# Editing a nanobody against VirG

The target is the regulatory protein VirG from Magnetococcales, possibly one domain of it: MRQSLDGSPQRDHILIVEDDEGIRELLTDYLTQNGFICSALPDGSKLRETMDRARPDLVVMDLMLPGEDGLTLTRNLRAGATTAHIPIIMLTARVEETDRIIGLEMGADDYLPKPFNPRELLARINSVMRRARSEPVTKSDSSPVKGYRFSGWYLDIASRKLSAPDGEPITLSRKEYELLNIFLQNPQTLLNRDAIMMRYGGREASPFERGIDVQIGRLRKRLQYDNADPQEMIKTVWGQGYMLDVLVETMI

The starting binder is a 123-residue nanobody, numbered sequentially: QVQLVESGGGLVQAGGSLRLSCAASESLFIFYNMGWFRQAPGPEREFVATIDLRSGATYYRNSVKGRFTISRDNAKNTVYLQMNNMKPEDTAVYYCAADSWLSRDPRNRFAYWGQGTQVTVSS

The site centres on the target's Arg149 and Tyr154, the Ser151–Gly152 loop between them, and the nearby Ser163–Gly167 stretch. The target's Tyr225, Asp226, Glu249 and Met251 flank it. All structures and binding effects here come from computation, not measurement.

## CDR3 and CDR1 near Arg149

R104S is predicted to be beneficial. In CDR3, Arg104 only grazes the target's Lys146, and serine makes no steady contact in its place. The gain may come from removing a positive charge near another. The edit is kept.

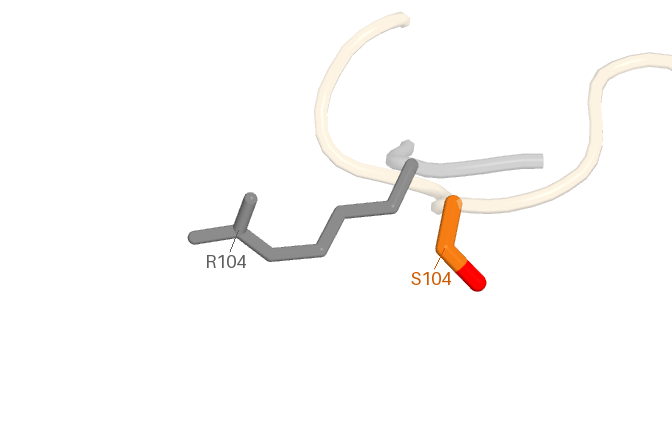
R104S, with no target residue near enough to draw; close-ups show old side chains in gray, new ones in orange and target residues in blue. Throughout, dashed lines are the polar contacts of just the one model drawn; the text goes by what most predictions agree on, which may be fewer bonds.

N33L+D99E+W101R is predicted to bind more tightly than the best design so far. In CDR1, Asn33 brushes the target's Arg149, whereas leucine packs against its Pro165. Glu99 preserves aspartate's salt bridge to Arg149. Arg101 trades tryptophan's packing on the target's Tyr30 and Pro118 for a salt bridge to Glu249 and a backbone hydrogen bond to Arg149.

The pose shifts, and the binder's Tyr32 leaves the target's Asn117, Glu249 and Met251 to hydrogen-bond with the backbone of Phe150, Ser151 and Gly152. No single edit can take the credit, and all three carry forward.

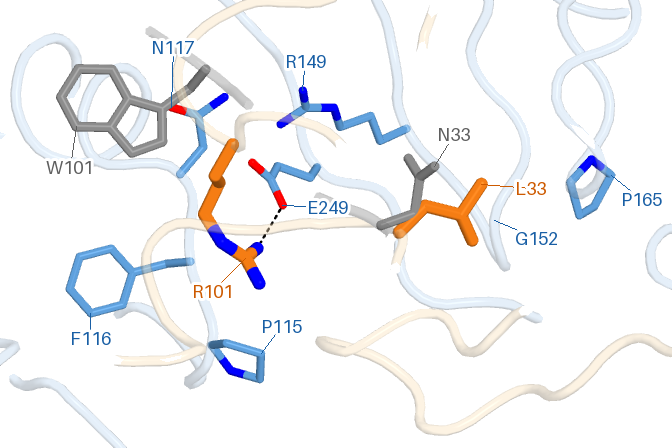
W101R and N33L beside the target's Arg149, Pro165 and Glu249.

## The Ser151–Gly152 loop

I30V+Y59L+L102V is predicted to be strongly deleterious, and no reliable binding mode emerges. The binder's Ile30 has no steady contact and Leu102 very little. Tyr59, in CDR2, hydrogen-bonds to the target's Ser151 backbone and packs against Pro165 and Tyr225. Leucine lacks both hydroxyl and ring, making Y59L the likeliest cause, though it is not isolated.

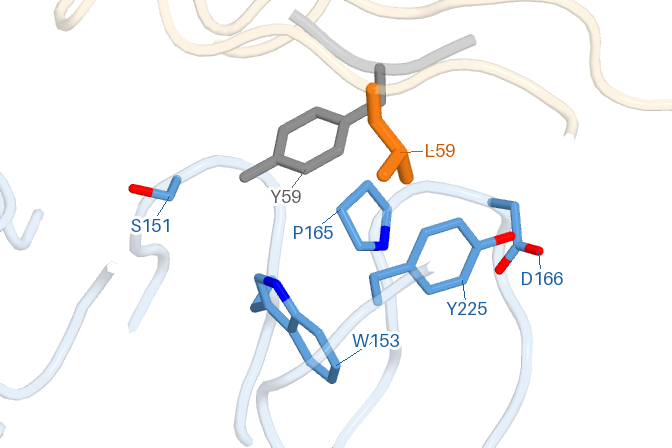
Y59L with the target's Ser151, Pro165 and Tyr225.

With Y32F+L33N+S104G, predicted binding is far weaker. Phe32 loses tyrosine's hydrogen bonds to the target's loop and lies against Arg149, Glu249 and Met251. Asn33 gives up the packing on Pro165. Ser104 by now hydrogen-bonds to the target's Arg149 and rests on Tyr154, and glycine does neither. Any of these losses could matter.

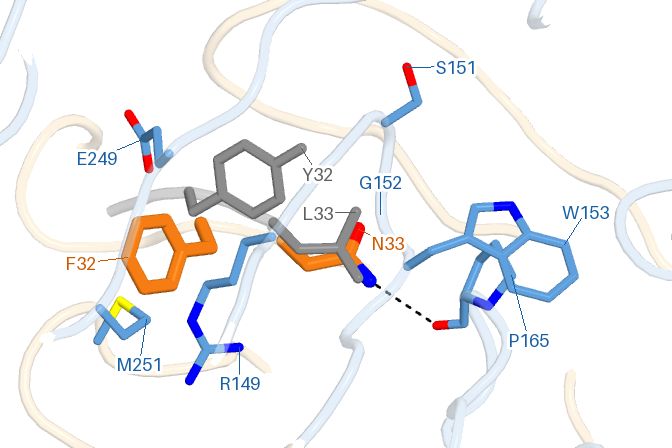
Y32F and L33N among the target's Arg149, Gly152, Pro165 and Met251.

Y32I+Y59D+S100F is predicted to bind much more weakly, with no dependable pose. Both binder tyrosines that grip the target's loop backbone are gone. Ser100 bonds to the target's Arg149 through its main chain, which the bulk of phenylalanine might displace.

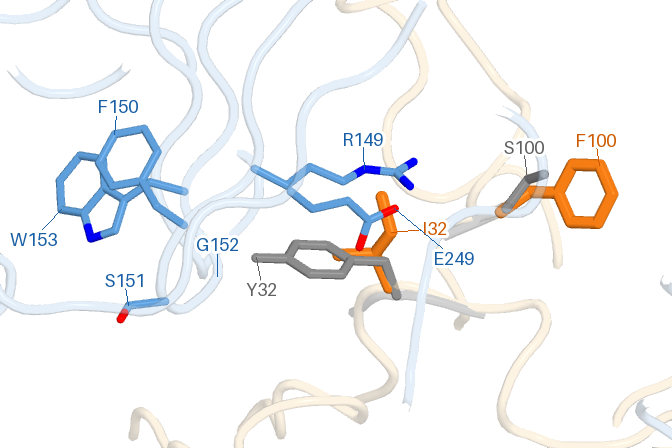
Y32I and S100F, overlaid on the earlier pose, near the target's Arg149 to Gly152.

## CDR3 between Tyr154 and Gly167

R109L is predicted to be highly deleterious, leaving the binder's placement uncertain. Arg109 hydrogen-bonds to the target's backbone at Gly152, Ser163 and Ala164. A leucine side chain has no donors, so it probably leaves those groups unpartnered.

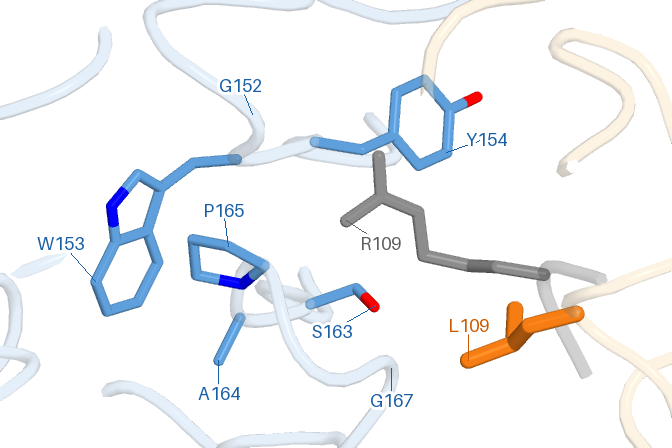
R109L, overlaid on the earlier pose, by the target's Gly152, Ser163 and Ala164.

For L33Y+S104R+R109D, the prediction is much weaker binding and no trustworthy pose. Tyrosine adds bulk where Leu33 meets the target's Pro165, and arginine at 104 returns a positive charge near the target's Arg149. Aspartate at 109 cannot donate hydrogen bonds to backbone carbonyls. Given the R109L result, that edit alone may suffice.

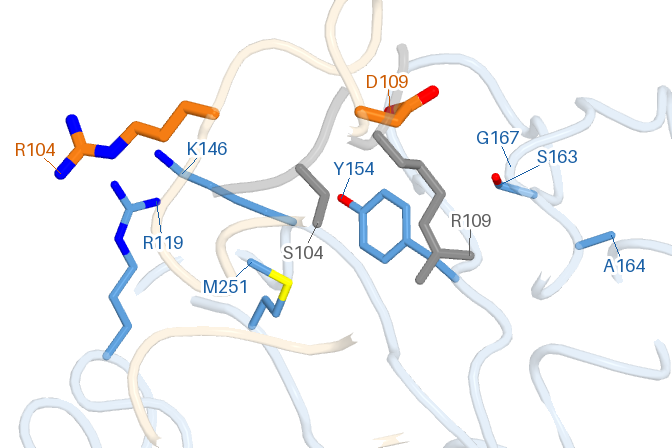
R109D and S104R, overlaid on the earlier pose, with the target's Lys146, Tyr154, Ser163 and Ala164.

L102G is predicted to be neutral and is not adopted. Leucine and glycine alike only skim the target's Arg149 and Met251, suggesting that this side chain contributes little.

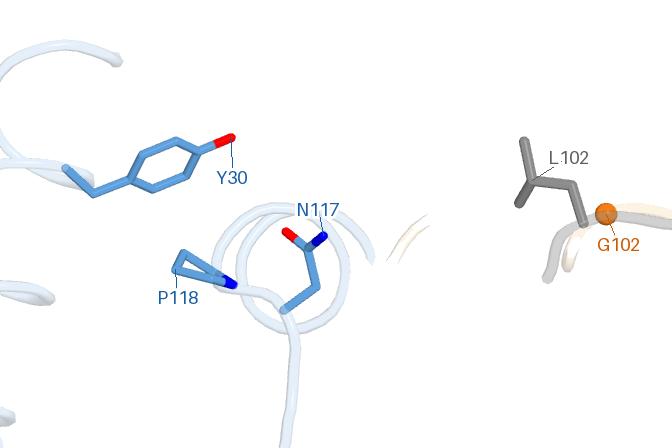
L102G near the target's Tyr30, Asn117 and Pro118.

R109K is predicted to bind far more weakly. Lysine keeps the hydrogen bond to the target's Gly152 backbone and reaches the Ser163 side chain, but misses the Ser163 and Ala164 backbone. The binder's Asp52 also loses its hydrogen bonds to the loop, and new contacts from Ser104 and Phe110 do not compensate. Charge alone seems insufficient: arginine's broad guanidinium can bridge several acceptors at once.

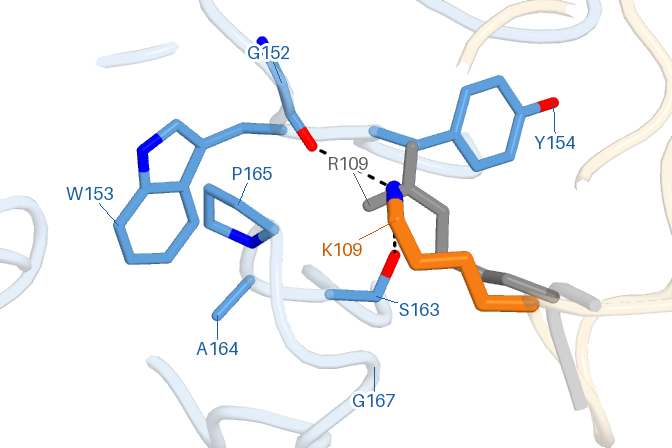
R109K with the target's Gly152, Ser163, Ala164 and Gly167.

## CDR2 and its neighbours

Y32R+D52I+P106H is predicted to be severely deleterious, and the binder finds no convincing placement. Tyr32 and Asp52 both hydrogen-bond to the target's Ser151–Gly152 backbone, while Pro106 packs on its Tyr154, Asp156 and Lys161. Isoleucine cannot replace aspartate's bonds, and the other edits change ring shapes that fit the surface. Their separate effects are unknown.

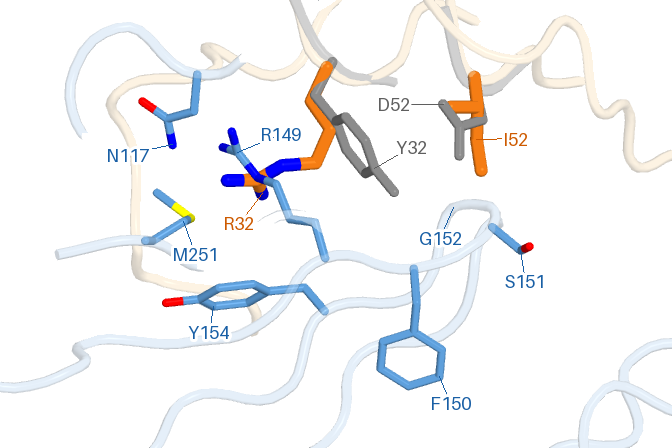
Y32R and D52I, overlaid on the earlier pose, by the target's Arg149, Ser151 and Gly152.

S55R is predicted to bind more weakly. Serine has only fleeting contact with the target's Ser151, whereas arginine hydrogen-bonds to it and forms a salt bridge with Glu232. However, the pose shifts. The binder's Phe29 gains packing, but Asp52 and Tyr59 lose contacts with Ser151, and Arg54 loses its salt bridge to the target's Glu249. The new contacts apparently cost more than they bring.

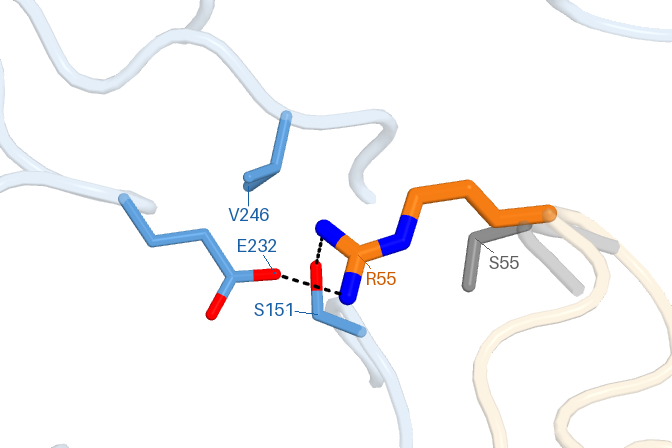
S55R with the target's Ser151, Glu232 and Val246, the old binder overlaid on the new pose.

Predicted binding falls sharply with S100E+L102M+R109H, which yields no reliable pose. Glutamate adds charge where the Ser100 backbone meets the target's Arg149, and methionine replaces a marginal leucine. Histidine is probably too short to reproduce Arg109's hydrogen bonds, consistent with the other replacements there.

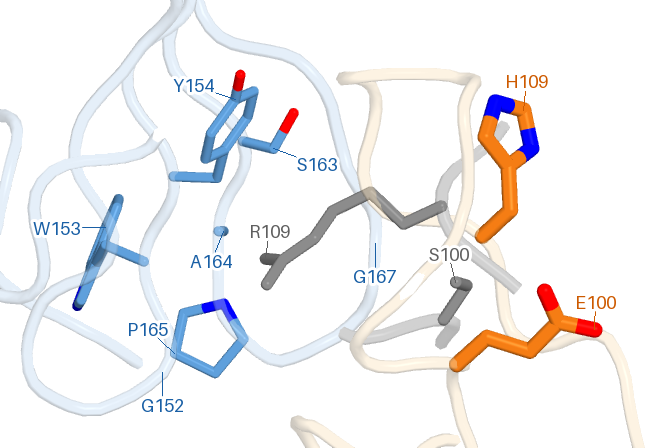
R109H and S100E, with the target's Gly152, Ser163 and Ala164.

R54V is predicted to be beneficial. Arg54 forms a salt bridge with the target's Glu249, which valine hardly reaches, so the contacts do not explain the gain. The binder's Arg101 also pairs with Glu249 and may make a second arginine unnecessary. This variant becomes the best design so far.

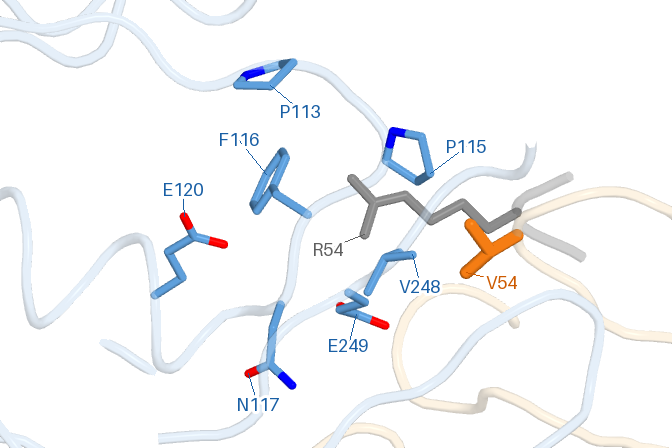
R54V near the target's Pro115, Phe116 and Glu249.

## Around Pro165

Y32M+L33I+E99P is predicted to be strongly deleterious, with the pose left unresolved. Methionine lacks the hydroxyl that Tyr32 offers the target's loop, and isoleucine reshapes the side chain facing Pro165. Proline removes Glu99's salt bridge to the target's Arg149 and may distort CDR3. Each is a plausible contributor.

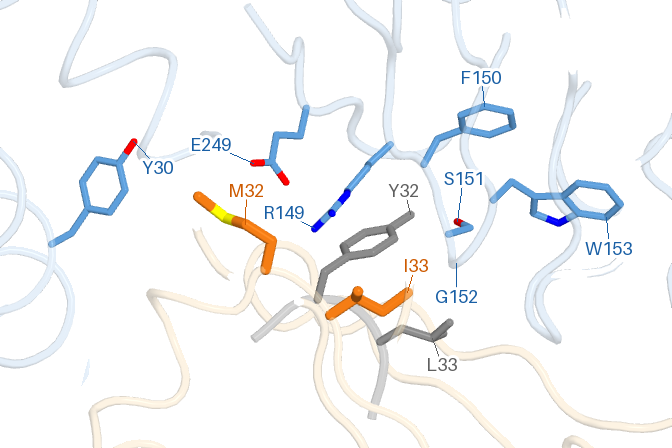
Y32M and L33I with the target's Arg149, Phe150, Ser151 and Gly152.

F110H is predicted to bind far more weakly, and no credible complex results. Phe110 makes only glancing contact with the target's Asp166 and Gly167, too little to explain the drop. Its hydrophobic ring may help hold CDR3 in shape, a role the smaller, more polar histidine could fill poorly.

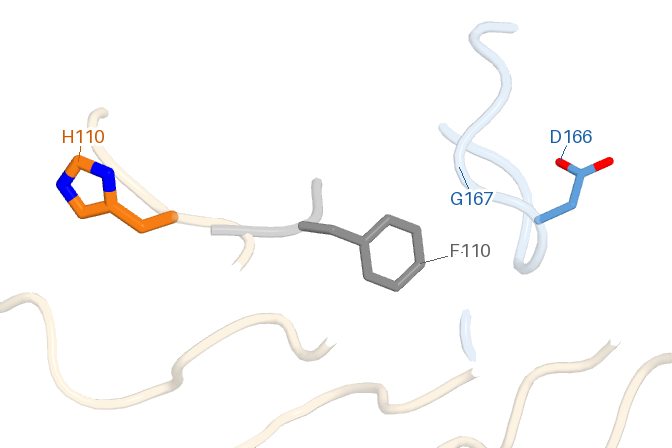
F110H, overlaid on the earlier pose, beside the target's Asp166 and Gly167.

T58L+L102S+F110Y is predicted to bind more tightly. Position 58 has no steady contact before or after, and Ser102 gives up the packing that leucine now makes on the target's Tyr30. Tyr110 keeps a six-membered aromatic ring and adds a hydrogen bond to the target's Pro165 backbone. The binder's Thr50 switches from bonding with Pro165 to packing on it, Tyr32 loses its bond to Ser151, and Pro106 leaves Lys161. F110Y is a plausible but unproven source of the gain, and all three edits are kept.

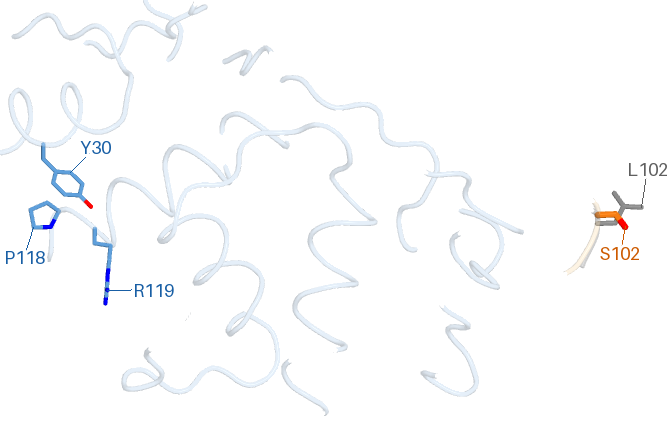
L102S near the target's Tyr30, Pro118 and Arg119.

## The whole interface

The overall best design carries N33L+R54V+T58L+D99E+W101R+L102S+R104S+F110Y. It has a confidently modelled interface and is predicted to bind far more tightly than the start.

Its sequence is: QVQLVESGGGLVQAGGSLRLSCAASESLFIFYLMGWFRQAPGPEREFVATIDLVSGALYYRNSVKGRFTISRDNAKNTVYLQMNNMKPEDTAVYYCAAESRSSSDPRNRYAYWGQGTQVTVSS

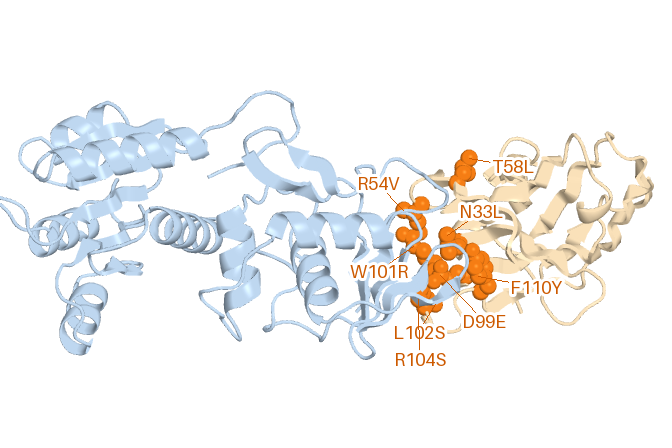
The final complex, with the target pale blue, the binder pale orange and the changed side chains as orange spheres.

The predictions favor a binder that hydrogen-bonds to the target's exposed backbone at Phe150–Gly152 and Ser163–Pro165. The clearest preference is arginine at binder position 109, where even lysine falls short. Tyr32, Asp52 and Tyr59 hold the loop, although they are only ever changed alongside other edits. Position 110 suits phenylalanine or tyrosine.

Around this core, the favored design places an acid, Glu99, against the target's Arg149 and a base, Arg101, against Glu249. A small polar Ser104 meets Arg149 and Tyr154, while Leu33 and Pro106 pack on the target's Pro165 and Tyr154, respectively. In the framework, Phe47 rests on the target's Tyr225 and Lys65 pairs with Asp226. Position 102 needs little bulk.

The predictions argue against replacing Arg109, putting histidine at 110, or stripping several loop-binding side chains at once. They also disfavor arginine at 54, 55 and 104, even though at 54 and 55 it forms a salt bridge.